Student: Which surface of the target, the cell envelope integrity inner membrane protein TolA, does this antibody Fv cover?

The target sequence is: MNRKVYLLAATLLIGCQGNDQQSQKQKQEFRVVNSWANDFINAVMGDFSDINEYAGRSCTIRVHQPKGSHKITGMRVVEGDTRLCIAATKAIQAASDKGVLPLTPGPVGEEFPLDINP

The starting design is: VH: EVQLVESGGGVVQPGRSLRLSCAASGFTFSSYVMHWVRQAPGKGPEWVAVIYGDGDEKHSADSVKGRFTISRDNSFNTLYLQMNSLGPEDTAVYYCARDKEEDDWFFIPGTFDFWGQGTLVTVSS VL: QSVLTQPPSVSGAPGQRVTISCTGSSSNNLADLYVHWYQQLPGRAPKLLIFDNNKRPSGVPDRFSGSKSGTSASLAITGLQTEDEAYYYCQSLGDSVHRFVFGGGTKVTVL

Co-folded model of the target and the binder:
């Protein structure tokens, strides 16, 4: 089963560095952000049982989540299919209300994009 | 006390440009998503464009994309619509419309809670 | 272009009830969408009358009410008065979150 819900924050936050210690730090941060992104998506999917009904559609949502919080404080729908975007904001809000969203890791800012492409 | 006053309409030939203005007062302009909505004679309203409070995010209807540009100046509480390459199909009353207040980051626009009186744009050949 | 369908007109005598329907297309129906209603008096700008299916802004009389059942929304005017003679428009989201679509409007005539 192919899941097409992605977070794009990781590639935009990592700068290029020229030495081996900084290259190893970048690799570790990439792994941390990817692991977090998977955990975030899984938490949201727990409240998104009908996502397969939106196959072929897309939605982009900017999320605000303070450091140290399992809850969001804001969402802004940037673009996408109306039905998918409404369903996605409900699923994100439900995950936030349950406190099941992972804490944001250090490399990720408090505001980040969530791209949903079921 | 909320006021929206549109200006800049008039009669123009096809292919010409106009710039509409909307002066806002009675509310914190920068906290609100703003729209332009037009109404052709004898027709229902048609949404034209939206701009978020910070001015950095904006969208327009497919029928005007590439020709019309929405903008705002929060220091002068003014909304603008730059209309280029006007055609007869653009003839309408143009309204400045306020959306609900943008707060706390949970926001899907589309509730036009206050409308100005409108300004008429006529494109005639 | 309108993607929301309304009857072109309805009429009623003073004191009576009228209803105005609003339906979307098969590809963009109103299920799970908020519907808003606007009143446009002759020569005036539209005014928000009902929002989020059934909520009244401050100052709108309770004889105006909105409802939504499945894929159809409805505006009801009870106790019809001569000043209610106007055009009424429904509005919702289109197929994208930044596409806002209106009905073609319904003229209410008070007999």
């Amino acid at each position: 089963m192919n899941r097409k819900v992605y977070l794009l924050a990781a590639t935009l936050l990592i700068g290029c560095q020229g030495n081996d210690q900084q290259s190893q730090k970048q690799k570790q941060e990439f792994r941390v952000v990817n692991s977090w992104a998977n955990d975030f998506i899984n938490a949201v999917m727990g409240d998104f049982s009908d996502i397969n009904e939106y196959a072929g559609r897309s939605c982009t949502i900017r999320v605000h989540q303070p450091k140290g919080s399992h809850k969001i404080t804001g969402m802004r729908v940037v673009e996408g299919d109306t039905r998918l975007c409404i369903a996605a904001t409900k699923a994100i809000q439900a995950a936030s209300d349950k406190g099941v969203l992972p804490l944001t890791p250090g490399p990720v800012g408090e505001e980040f994009p969530l791209d949903i492409n079921p | 006390e909320v006021q929206l006053v549109e200006s800049g309409g008039g009669v123009v030939q096809p292919g010409r440009s106009l710039r509409l203005s909307c002066a806002a007062s009675g509310f914190t302009f920068s906290s609100y998503v703003m729209h332009w909505v037009r109404q052709a004679p004898g027709k229902g309203p048609e949404w034209v464009a939206v701009i978020y409070g910070d001015g950095d995010e904006k969208h327009s209807a497919d029928s005007v994309k590439g020709r019309f540009t929405i903008s705002r100046d929060n220091s002068f509480n003014t909304l603008y619509l730059q209309m280029n390459s006007l055609g007869p199909e653009d003839t309408a009353v143009y309204y400045c419309a306020r959306d609900k207040e943008e707060d706390d980051w949970f926001f899907i626009p589309g509730t036009f809670d206050f409308w100005g009186q409108g300004t008429l744009v006529t494109v005639s050949s | 272009q309108s993607v929301l369908t309304q009857p072109p007109s309805v009429s009623g005598a003073p004191g009576q009830r009228v209803t105005i329907s609003c339906t979307g297309s098969s590809s963009n129906n109103l299920a799970d969408l908020y519907v808003h209603w606007y009143q446009q008096l002759p020569g005036r700008a539209p005014k928000l009358l009902i929002f989020d299916n059934n909520k009244r802004p401050s100052g709108v009389p309770d004889r105006f009410s909105g409802s939504k059942s499945g894929t159809s929304a409805s505006l009801a005017i009870t106790g019809l008065q001569t000043e209610d003679e106007a055009y009424y428009y429904c509005q919702s989201l289109g197929d994208s979150v930044h596409r806002f679509v209106f009905g073609g409007g319904t003229k209410v005539t008070v007999l």

Tutor: It covers a stretch of strand, Thr73 to Gly80, and the helix that follows from Thr82. The heavy chain lies mainly along the strand, while the light chain gathers around the start of the helix. Antibody residues carry H: or L:, target residues have no prefix, and numbering is sequential along each chain. All the structures and binding effects we discuss are computed, not measured.

Student: What does L:His98→Asn do?

Tutor: It is predicted to be strongly deleterious. In the starting design, this CDR-L3 histidine hydrogen-bonds to the backbone of Val78. With asparagine, no reliable bound arrangement emerges. Asparagine can also form hydrogen bonds, but it is shorter and may not reach the strand. The starting design remains the current lead.

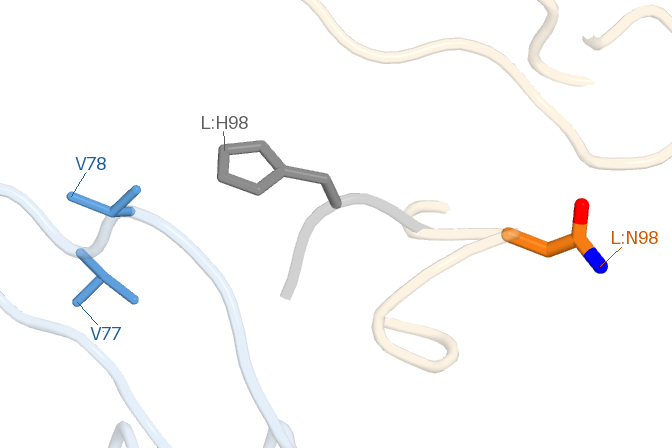
L:His98→Asn is overlaid on the lead's pose near Val77 and Val78, with the old side chain gray, the new one orange and target residues blue. Only one of the repeated predictions is pictured each time, with dashes for its possible hydrogen bonds; only those that persist from model to model count as bonds in the text.

Student: How about H:Ile108→Val, L:Asn28→Tyr and L:Gly94→Ser together?

Tutor: Predicted affinity is lower, so the lead stays. H:Ile108 in CDR-H3 rests against Val77, which the smaller valine hardly reaches. Position L:28 only grazes Arg83 with either side chain, and L:Ser94 keeps the backbone hydrogen bond to Thr82. Nearby, Arg83 gains a salt bridge with L:Asp95 and loses a hydrogen bond with L:Asn29. Thinner hydrophobic packing is a plausible cost, but the three swaps cannot be separated.

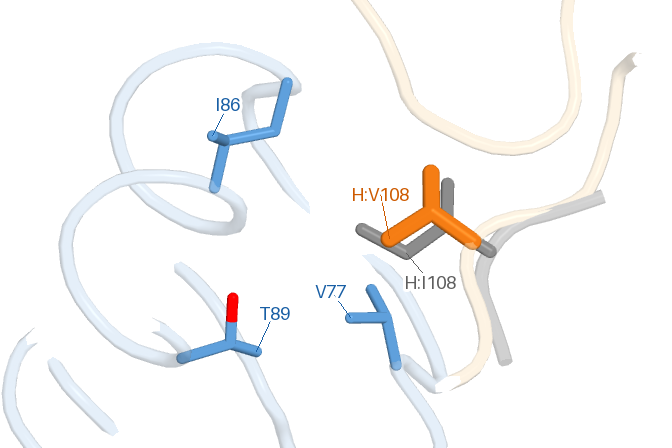
H:Ile108→Val is shown with the target's Val77, Ile86 and Thr89.

Student: And L:Leu33→Arg?

Tutor: That swap is predicted to be severely damaging, and it is dropped. The CDR-L1 leucine lies against Arg83, whose long side chain offers a nonpolar stem as well as a charged tip. The new design has no dependable pose to inspect. A reasonable inference is that arginine gives up that snug contact and brings two positive charges together.

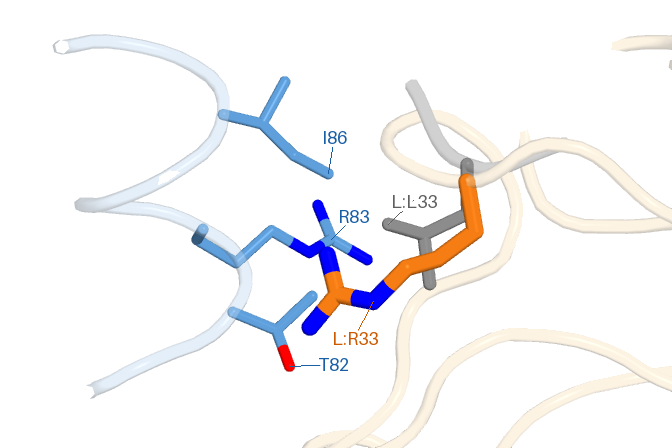
L:Leu33→Arg is overlaid on the lead's pose beside Thr82, Arg83 and Ile86.

Student: What happens with L:Asp95→Gln?

Tutor: It is predicted to be beneficial, and this design becomes the current lead. The aspartate in CDR-L3 already shares a backbone-to-backbone hydrogen bond with Thr82. Glutamine keeps it and adds a further backbone hydrogen bond to the same residue. Because these bonds use the main chain, the swap may help the loop settle in this setting without glutamine itself being required.

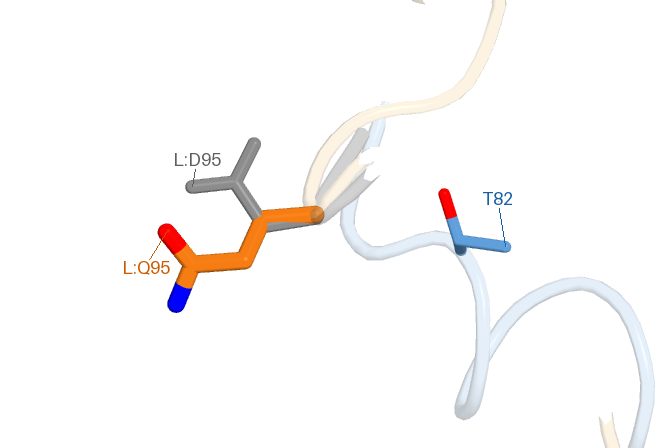
L:Asp95→Gln is shown next to the target's Thr82.

Student: Suppose that lead takes H:Tyr52→Asn, H:Phe106→Ile and L:Leu93→Phe.

Tutor: Predicted affinity is far lower, and none is kept. Beforehand, H:Tyr52 in CDR-H2 leans on Arg76, H:Phe106 in CDR-H3 touches Met75 and Thr89, and L:Leu93 in CDR-L3 meets Thr82. Afterwards the antibody cannot be placed with confidence. Removing two rings and adding another could leave gaps in one region and crowding in another, though no single swap can be blamed.

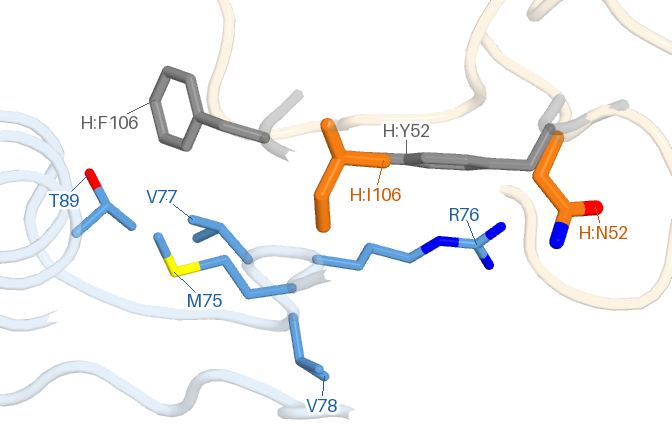
H:Phe106→Ile and H:Tyr52→Asn are overlaid on the lead's pose with Met75, Arg76, Val77, Val78 and Thr89.

Student: What about H:Glu102→Leu with L:Leu33→Glu and L:Gly94→Asp?

Tutor: The combination is predicted to be highly deleterious, leaving the lead unchanged. H:Glu102 in CDR-H3 forms a salt bridge with Arg76, which leucine cannot do. L:Leu33 sits against Arg83, and the backbone of L:Gly94 bonds to Thr82. The altered complex is too uncertain to give new contacts. Acids near Arg83 might look attractive, but any such attraction fails to rescue this design.

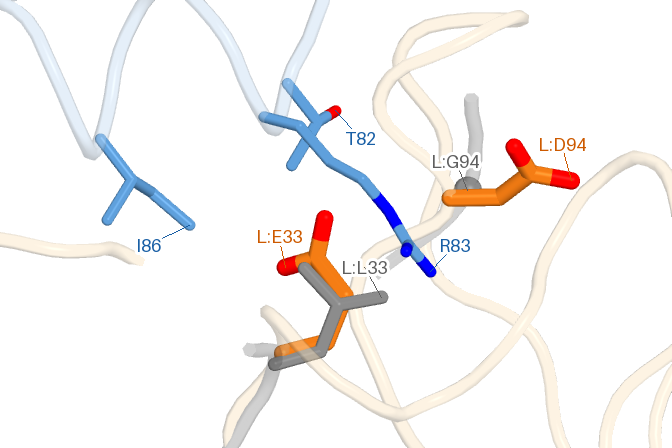
L:Leu33→Glu and L:Gly94→Asp are overlaid on the lead's pose near Thr82, Arg83 and Ile86.

Student: How does L:Val97→Gln fare on its own?

Tutor: It is predicted to be very damaging and is not carried forward. This CDR-L3 valine nestles among Val77, Glu79, Thr82 and Cys85, where the strand turns into the helix, while its backbone bonds to Gly80 and Thr82. Glutamine yields no trustworthy pose. A longer, polar side chain probably fits that niche badly and may pull the backbone bonds apart too.

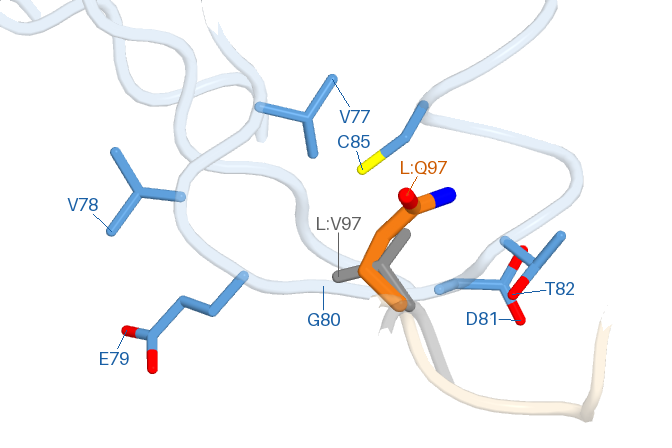
L:Val97→Gln is shown with the target stretch from Val77 to Thr82, plus Cys85.

Student: And L:Leu93→His?

Tutor: Predicted affinity is much higher, making this the current lead. Histidine packs against Thr82 just as leucine does, so the local contact does not explain the gain. The notable change is in CDR-H3, where H:Phe107 now forms backbone-to-backbone hydrogen bonds with Met75 and Val77 and lies against Arg76. Meanwhile, the salt bridge from H:Glu57 to Arg76 disappears, as does packing between L:His98 and Val78. Histidine may act indirectly, letting the heavy-chain loop pair with the edge of the target's strand.

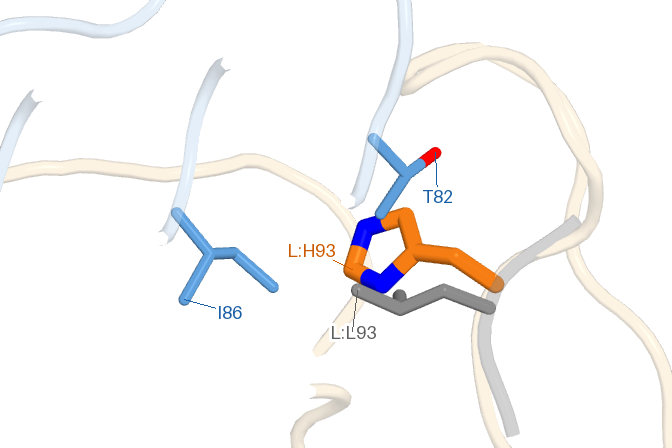
L:Leu93→His is shown beside the target's Thr82 and Ile86.

Student: What comes of H:Val33→Ala, H:Phe106→Leu and L:Arg99→Asp?

Tutor: Together they are predicted to be advantageous, and all three enter the lead. By this point H:Phe106 touches only Met75, whereas leucine reaches both Met75 and Thr89. A flexible aliphatic side chain may sit better between strand and helix. Positions H:33 and L:99 make no consistent target contact before or after, but they could affect loop shape or overall charge, so the credit belongs to the set.

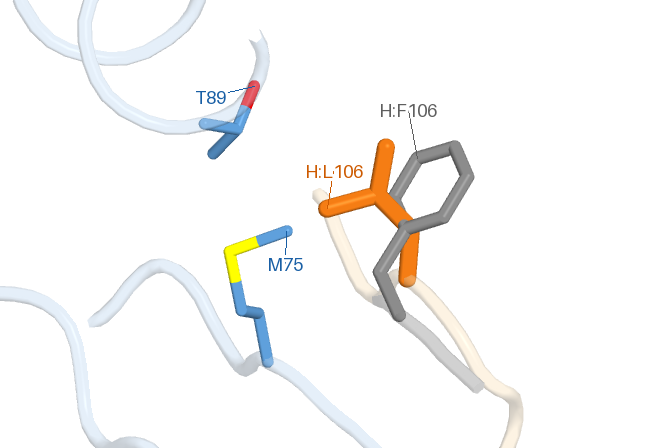
H:Phe106→Leu is shown with the target's Met75 and Thr89.

Student: What if L:Gln95→Asp restores the original residue there?

Tutor: The reversal is predicted to be neutral, and the lead keeps glutamine. Aspartate now makes the same backbone bonds to Thr82, although L:His98 stops packing against Glu79. The earlier advantage of glutamine therefore seems to depend on the surrounding sequence, which has since changed.

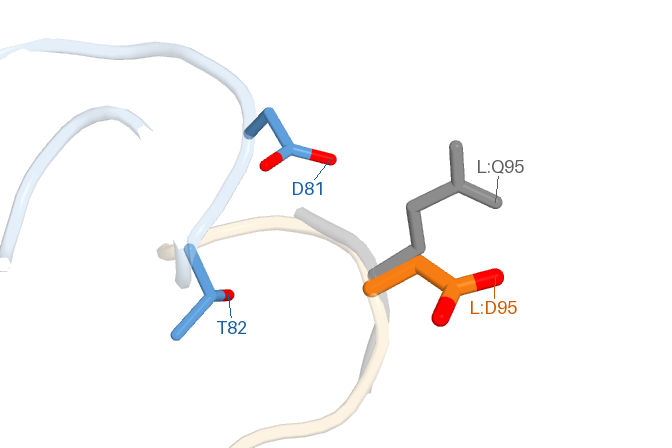
L:Gln95→Asp is shown near the target's Asp81 and Thr82.

Student: And L:Gln95→Pro at the same position?

Tutor: Proline is predicted to be tolerated, with no real change, so the lead stands. The backbone bonds to Thr82 persist. Proline has no amide hydrogen to donate, which suggests that this position works through its carbonyl oxygen and that the loop can accommodate the ring.

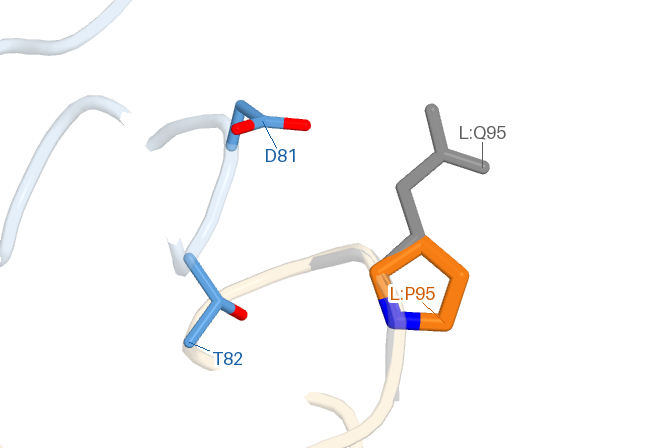
L:Gln95→Pro is shown alongside Asp81 and Thr82 of the target.

Student: How does a design with H:Phe107→Met, L:Ala31→Pro and L:Val97→Asp do?

Tutor: Its predicted affinity is far lower, and it is set aside. In the lead, H:Phe107 pairs with the strand and covers Arg76, the backbone of L:Ala31 in CDR-L1 bonds to Arg83, and L:Val97 fills the niche beside Cys85. No convincing complex is predicted after the swaps. Aspartate would put a negative charge in that niche, near Glu79, which fits the poor result with glutamine there. The other two swaps may also contribute.

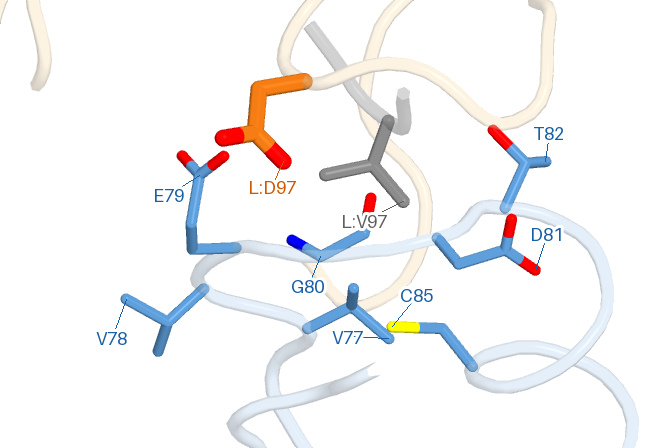
L:Val97→Asp is overlaid on the lead's pose with Val77 through Thr82 and Cys85.

Student: What about H:Leu106→Phe, H:Phe107→Arg and L:Asn29→Ser?

Tutor: This set is predicted to be deleterious, so the lead holds. H:Arg107 only brushes Met75, lacking phenylalanine's backbone bonds to Met75 and Val77 and its contact with Arg76. H:Phe106 still touches Met75 and gains a backbone bond to it, but loses Thr89. L:Ser29 preserves the backbone bond to Arg83.

Elsewhere, H:Trp105 loses its backbone bond to Met75, and L:His98 its packing against Glu79. New contacts from H:Tyr52 to Arg76 and from H:Ile108 to Cys85 and Ile86 do not make up the difference. An arginine facing Arg76 may disturb the strand pairing, though that swap is not isolated.

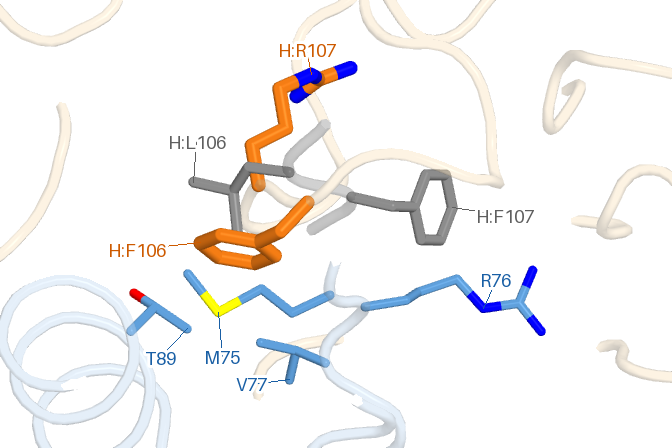
H:Leu106→Phe and H:Phe107→Arg are shown with Met75, Arg76, Val77 and Thr89.

Student: What is the effect of L:Ser96→Gly?

Tutor: It is predicted to be neutral, and serine stays. The backbone hydrogen bond from this CDR-L3 position to Thr82 survives without a side chain, suggesting that the hydroxyl matters little. L:Asn28 gains a hydrogen bond to Arg83, while L:His98 no longer packs against Glu79.

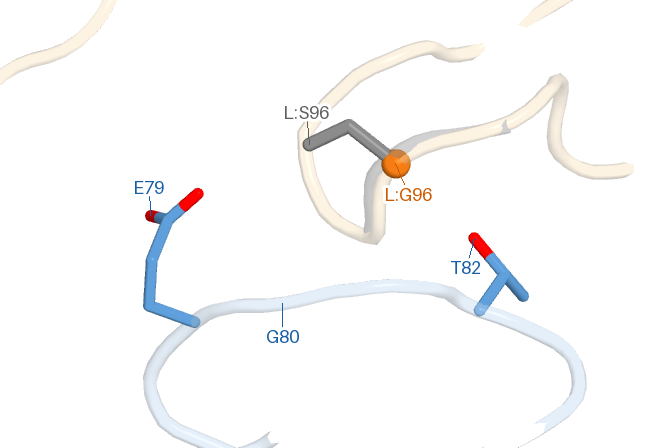
L:Ser96→Gly is shown near the target's Glu79, Gly80 and Thr82.

Student: Which design comes out best overall?

Tutor: The one carrying H:Val33→Ala, H:Phe106→Leu, L:Leu93→His, L:Asp95→Gln and L:Arg99→Asp. Its predicted affinity is much higher than the starting design's, and its interface is modelled with confidence.

Its sequence is: VH: EVQLVESGGGVVQPGRSLRLSCAASGFTFSSYAMHWVRQAPGKGPEWVAVIYGDGDEKHSADSVKGRFTISRDNSFNTLYLQMNSLGPEDTAVYYCARDKEEDDWLFIPGTFDFWGQGTLVTVSS VL: QSVLTQPPSVSGAPGQRVTISCTGSSSNNLADLYVHWYQQLPGRAPKLLIFDNNKRPSGVPDRFSGSKSGTSASLAITGLQTEDEAYYYCQSHGQSVHDFVFGGGTKVTVL

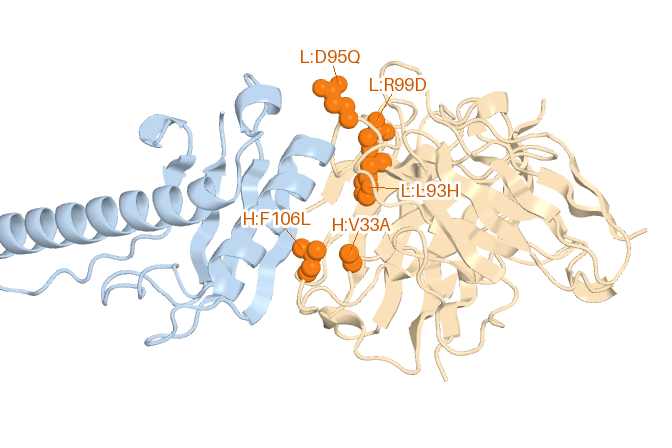
The whole final complex is shown with the target pale blue, the binder pale orange and side chains that differ from the start as orange spheres.

Student: So what does this target want from a binder?

Tutor: Along the strand, the predictions favor a CDR-H3 whose backbone pairs with Met75 and Val77, supported by hydrophobic side chains at H:Trp105, H:Leu106, H:Phe107 and H:Ile108. Arg76 is met by the ring of H:Phe107 and the charge of H:Glu102. These preferences rest on contacts and combined swaps, so they are less certain individually.

In the light chain, single swaps give firmer guidance. The predictions favor compact, nonpolar valine at L:97, leucine at L:33 against Arg83, and histidines at L:93 beside Thr82 and at L:98, which ends up hydrogen-bonded to Glu79. The backbone from L:94 to L:97 holds Thr82, with room for side-chain variation at L:95 and L:96. The changes to avoid are polar or charged residues at L:97, asparagine at L:98, arginine at L:33 and, more tentatively, anything that loosens the heavy chain's pairing with the strand.